Biochemist: The target is a TF-B3 domain-containing protein from Saliceae, possibly just one domain of it: MEPAMSKVVSNSDTKNKRLEFPTESLPAFPIAEGQNSMEFVAFDRVQKPWNFKVSVRNEGRYLKPWLSGEWTDYVHYKGLRKGDKVIITTDDEENGNKRYHIRAERKHLGFWYCIDQQWL

The starting minibinder is: HNYTTRELIRMGRARLRRAIEFNYPRLERLEEQSEEAGGGDPAIRAAVARTKARTILNIFMHNALTRLDDAQ

Structural biologist: All structures here, and all verdicts on whether binding rises, falls or holds, are computed rather than measured.

Biochemist: What do the binder mutations R13A, E21S and Y24F do in the first step?

Structural biologist: Predicted binding is greatly reduced. Originally, binder Arg13 and Glu21 form salt bridges with target Asp116 and Arg106 respectively, Glu21 hydrogen-bonds to target Tyr113, and binder Tyr24 rests against target His108 and Leu109. The variant cannot be placed reliably, so lost polar contacts are only a plausible cause.

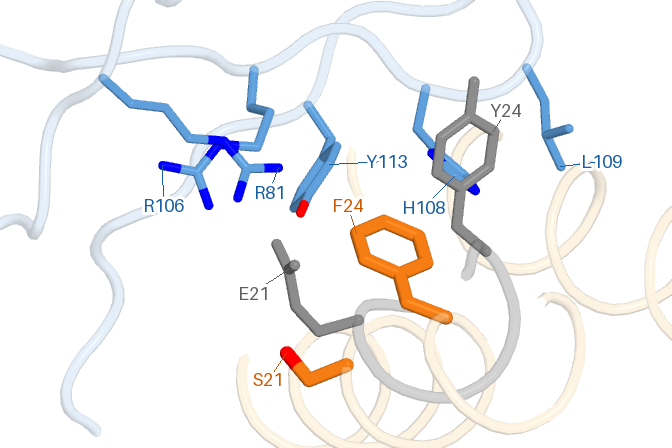
Y24F and E21S, with old side chains gray, new ones orange, and target residues, including Arg106, His108 and Tyr113, blue. Each close-up shows one of several predicted models, with close polar atoms joined by dashes; only those that persist from model to model count as bonds in the text.

Biochemist: Back on the starting design, what about I20L with N63S?

Structural biologist: This pair sharply reduces predicted binding, leaving no trustworthy pose. Binder Ile20 and Asn63 both lie against target Tyr113, and Asn63 hydrogen-bonds to the backbone of target Trp112. Serine may be too short for that bond, or leucine's different branching may fit poorly.

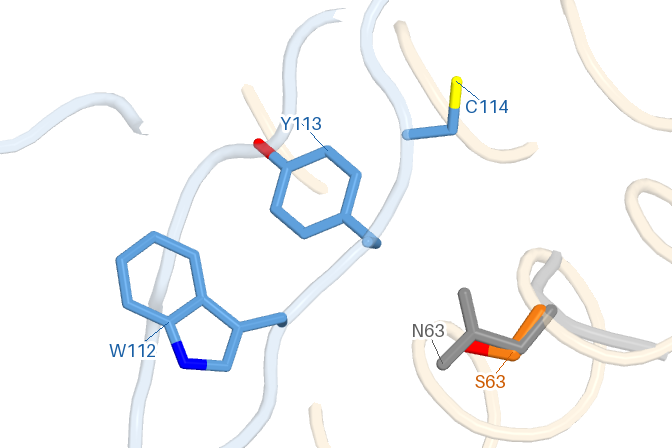
N63S, overlaid on the earlier pose, near target Trp112, Tyr113 and Cys114.

Biochemist: And Y24L, F60L and D69S?

Structural biologist: Predicted binding is much reduced. Binder Leu24 keeps target His108 but loses Leu109, while binder Leu60 still meets target Phe111. Binder Ser69 gives up aspartate's salt bridge to target Arg45, and binder Ile20 comes off target Tyr113. These scattered losses may add up.

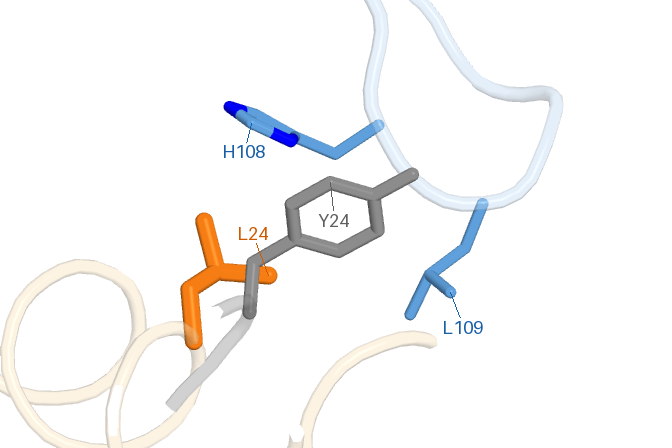
Y24L beside target His108 and Leu109.

Biochemist: How do E21D and I59H fare?

Structural biologist: They reduce predicted binding severely, and the binder's placement becomes uncertain. Aspartate shortens the reach toward target Arg106 and Tyr113, while histidine puts a polar ring where binder Ile59 nestles among target His108, Phe111 and Tyr113. Either could be responsible.

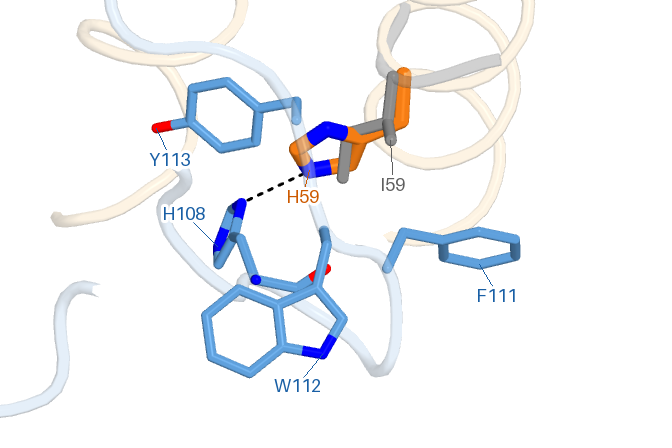
I59H among target His108, Phe111 and Tyr113.

Biochemist: What happens with R13M and R17G, both in the first helix?

Structural biologist: Predicted binding is improved, making this the working design. Binder Met13 trades the salt bridge with target Asp116 for packing against it, and Gly17 loses arginine's contacts with target Ile115 and Asp116. However, the old arginines sit near target Arg45 and Arg106, so relief of charge repulsion may outweigh those losses. Binder Arg10 also gains a hydrogen bond to the backbone of target Arg45.

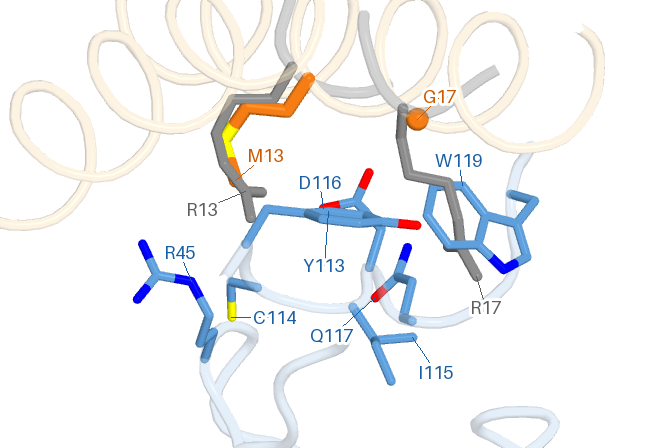
R17G and R13M near target Arg45, Ile115, Asp116 and Trp119.

Biochemist: What does I20R do on that background?

Structural biologist: On its own it greatly reduces predicted binding. No dependable pose emerges, but the isoleucine it replaces sits against target Tyr113, where a long, charged side chain is probably hard to bury.

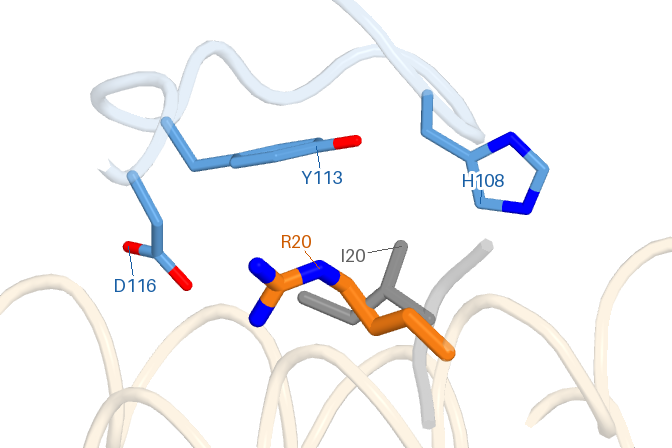
I20R with target His108, Tyr113 and Asp116.

Biochemist: And I20V combined with E21P and K52E?

Structural biologist: Again predicted binding is heavily reduced, with no reliable complex. Proline cannot reproduce binder Glu21's salt bridges, now to target Arg81 and Arg106, and may distort the helix. Valine offers target Tyr113 less surface, while binder Lys52 only grazes target Leu109 beforehand. Their effects cannot be separated.

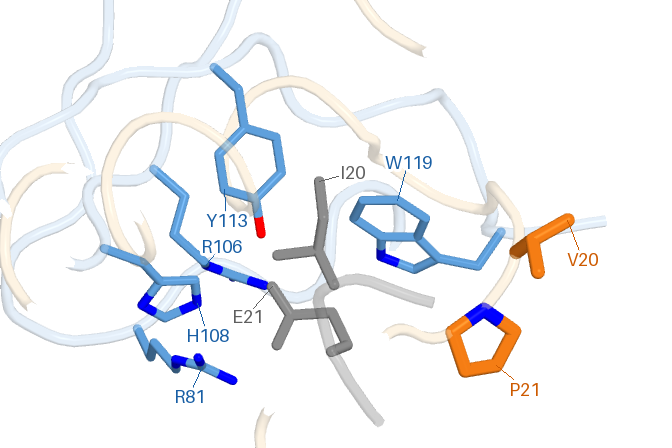
E21P and I20V, overlaid on the earlier pose, near target Arg81, Arg106 and Tyr113.

Biochemist: What comes of G17F?

Structural biologist: It improves predicted binding and joins the working design. Binder Gly17 merely brushes target Trp119, whereas Phe17 lies against target Tyr113, Ile115 and Asp116. A few contacts elsewhere disappear, but the ring probably fills vacant space without restoring a positive charge. Replacing glycine may also steady the helix.

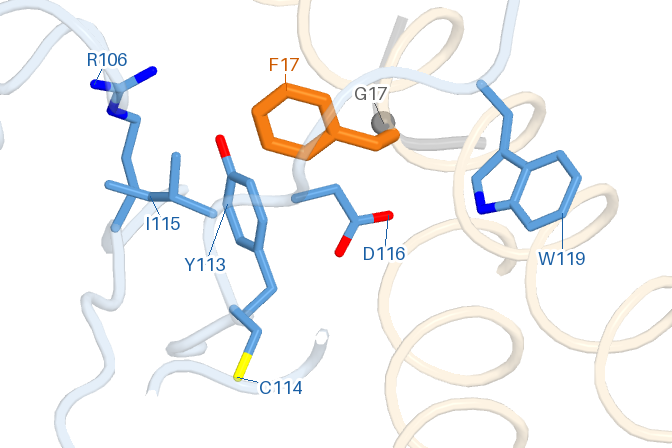
G17F beside target Tyr113, Ile115 and Asp116.

Biochemist: How about Y24W with K52Y?

Structural biologist: Predicted binding is strongly reduced. In the working design, binder Tyr24 touches target His108 and binder Lys52 touches target Leu109. Bulkier rings could crowd this patch, though the variant's pose is too uncertain to show that.

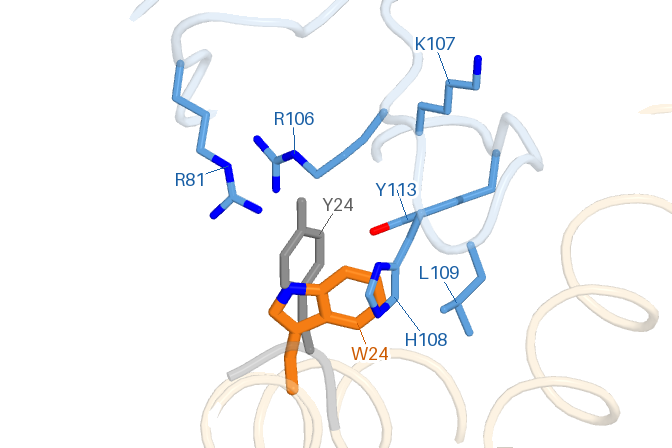
Y24W, overlaid on the earlier pose, near target His108 and Leu109.

Biochemist: And K52L with I59L, in the second helix?

Structural biologist: The result is a large reduction in predicted binding, without a credible pose. Binder Lys52 loses its charge beside target Leu109, and Ile59 changes shape where it meets target His108, Phe111 and Tyr113. Hydrophobicity alone may not suffice there, but neither mutation is tested separately.

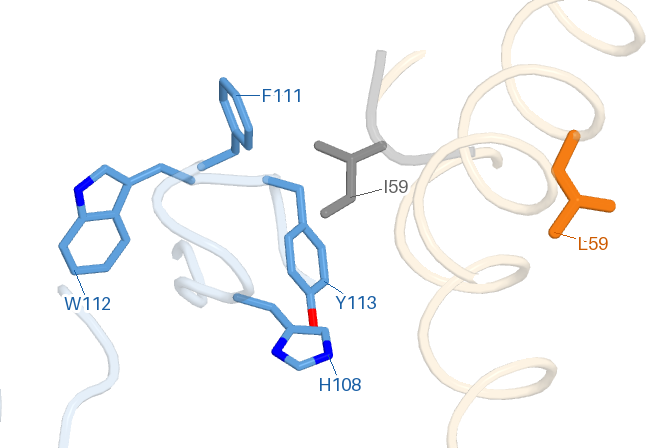
I59L, overlaid on the earlier pose, among target His108, Phe111 and Tyr113.

Biochemist: What does H62W do?

Structural biologist: It reduces predicted binding. Binder His62 contacts target Cys114 and hydrogen-bonds to Asp116. Tryptophan exchanges that bond for one to the Cys114 backbone and adds packing against target Tyr113 and Trp119. These contacts do not readily explain the decline.

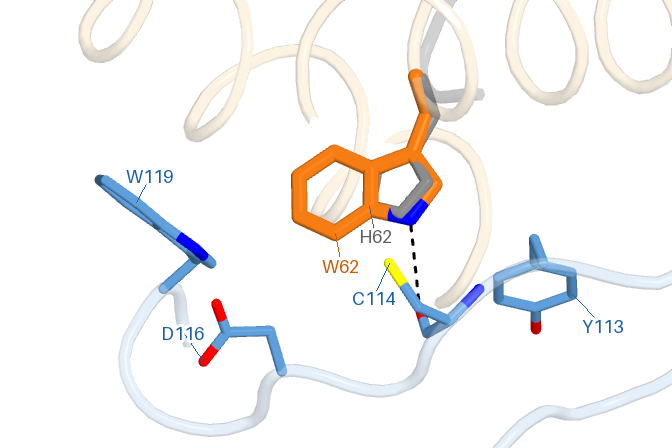
H62W with target Tyr113, Cys114, Asp116 and Trp119.

Biochemist: Where does a step with M11F, F17R and Y24Q lead?

Structural biologist: To reduced predicted binding. Binder Phe11 gains a contact with target Leu120, and Gln24 still meets target His108. Binder Arg17 keeps target Ile115 but loses the ring's packing against Tyr113 and Asp116, and returns positive charge near target Arg106, which plausibly contributes.

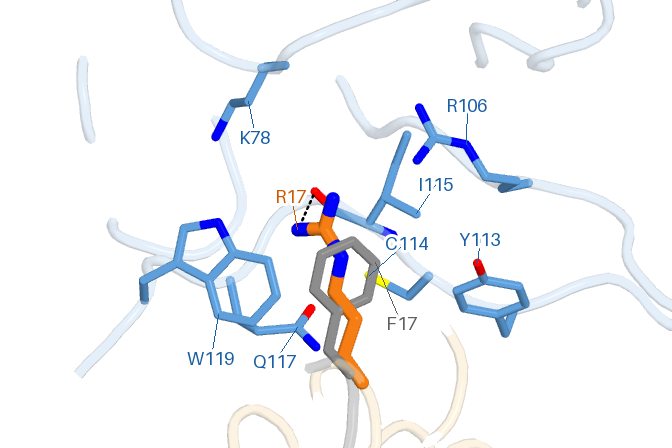
F17R near target Arg106, Tyr113 and Ile115.

Biochemist: And A14M alone?

Structural biologist: Predicted binding is essentially unchanged, so alanine stays. Binder Ala14 skims target Asp116 and Trp119, and methionine only skims Asp116, so the extra length apparently adds little.

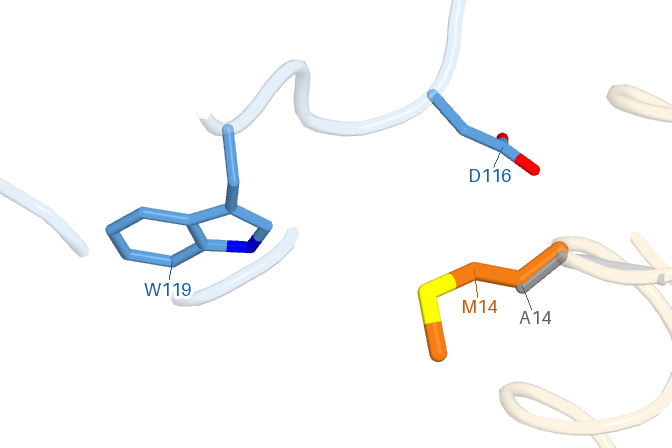
A14M beside target Asp116 and Trp119.

Biochemist: What about E21R and Y24N?

Structural biologist: Together they reduce predicted binding. Binder Asn24 adds a hydrogen bond to target His108, but Arg21 rests against target Leu120, abandoning glutamate's bonds to target Arg106 and Tyr113. The charge reversal may cost more than the new contacts return.

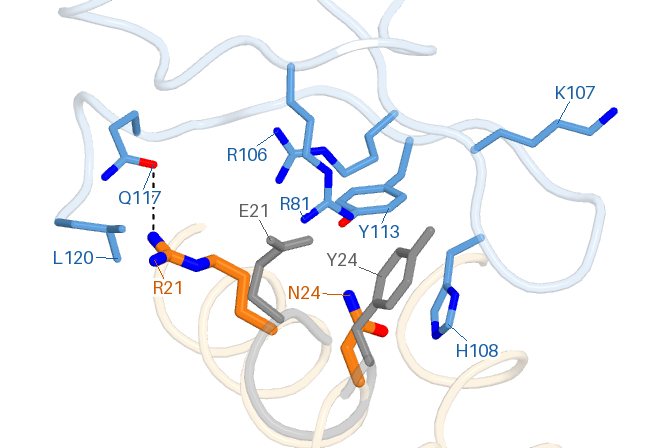
Y24N and E21R near target Arg106, His108, Tyr113 and Leu120.

Biochemist: How do R10L, I56L and H62F turn out?

Structural biologist: Predicted binding is improved, and all three enter the working design. Binder Phe62 loses histidine's bond to target Asp116 but lies against Tyr113, Cys114 and Trp119. Binder Leu56 retains target Leu109 and Phe111. Leu10 drops the hydrogen bond to target Arg45's backbone, and binder Arg6 picks one up. Aromatic packing may help, but tryptophan at position 62 reaches the same rings without benefit, and no mutation here is isolated.

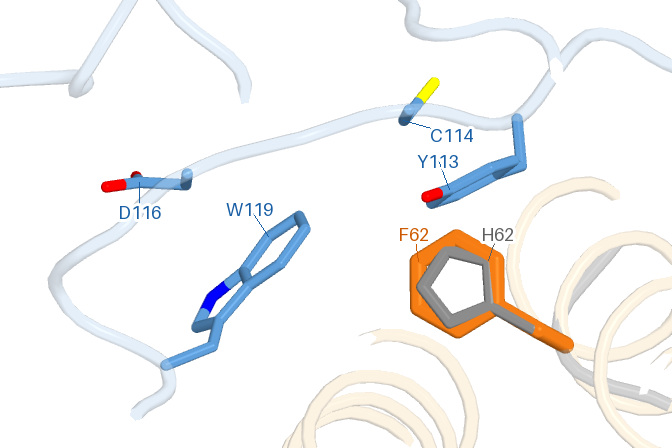
H62F among target Tyr113, Cys114, Asp116 and Trp119.

Biochemist: What follows from F17M, F62L and D70L?

Structural biologist: Predicted binding is greatly reduced. Binder Met17 touches target Ile115 and Gln117, whereas Phe17 by now spans a patch from target Tyr113 to Leu120. Binder Leu62 keeps only target Tyr113, and Leu70 forfeits a salt bridge with target Arg45. Thinner packing and lost charge pairing may both matter.

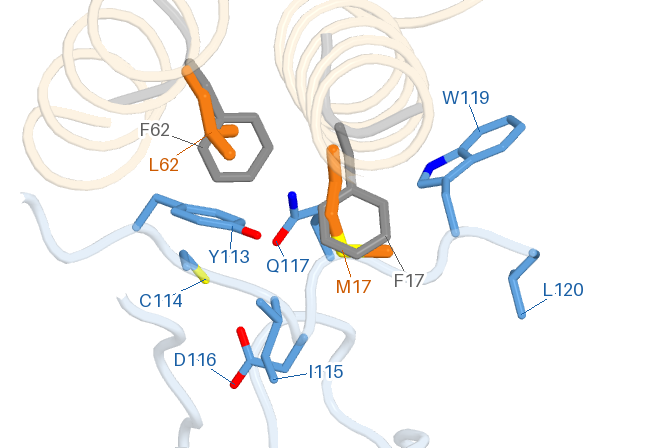
F17M and F62L near target Tyr113, Ile115, Gln117 and Trp119.

Biochemist: And F17V, Y24F and D70E?

Structural biologist: They steeply reduce predicted binding, and no pose is convincing. Valine probably cannot cover binder Phe17's broad patch. The other mutations remove a hydroxyl near target His108 and lengthen the acid paired with target Arg45, and either could contribute.

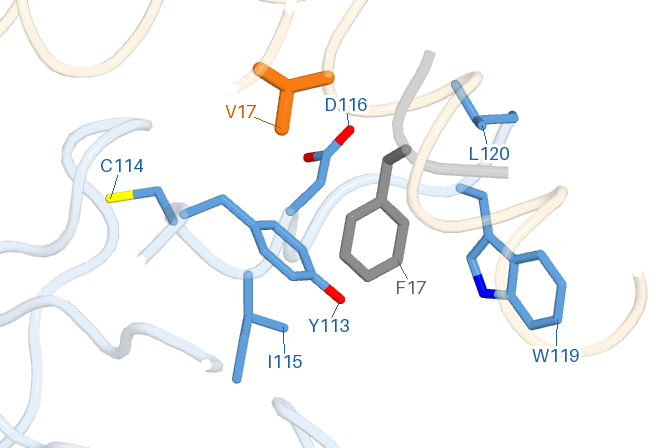
F17V with target Tyr113, Ile115, Trp119 and Leu120.

Biochemist: Which design comes out best overall?

Structural biologist: The one carrying R10L, R13M, R17F, I56L and H62F, with a confidently modelled interface and predicted binding greatly improved over the start: HNYTTRELILMGMARLFRAIEFNYPRLERLEEQSEEAGGGDPAIRAAVARTKARTLLNIFMFNALTRLDDAQ

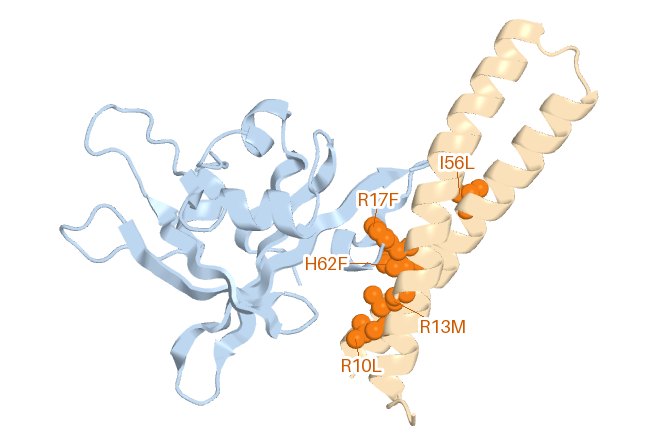
The final complex, with the target pale blue, the binder pale orange and side chains that differ from the start as orange spheres.

Biochemist: So what does this target want from a binder?

Structural biologist: The predictions favor hydrophobic packing around target Tyr113 and Trp119. Phenylalanine at binder position 17 has the most direct support, while Met13 and Phe62 are favored only within combinations. Binder Ile20 and Ile59 also meet target Tyr113, and binder Tyr24, Leu27, Lys52, Leu56 and Phe60 cover target His108, Leu109 and Phe111.

The favored designs keep their polar anchors too: binder Glu21 for target Arg106 and Tyr113, Asn63 for the target's Trp112 backbone, and Asp69 and Asp70 for target Arg45.

The predictions disfavor arginine at binder position 20 and tryptophan at 62, and they suggest avoiding positive charge at 13, 17 and 21, near the target's arginines. Every step that alters binder Glu21, Tyr24, Lys52 or Ile59 reduces predicted binding, though always alongside other mutations, so keeping them is the cautious choice.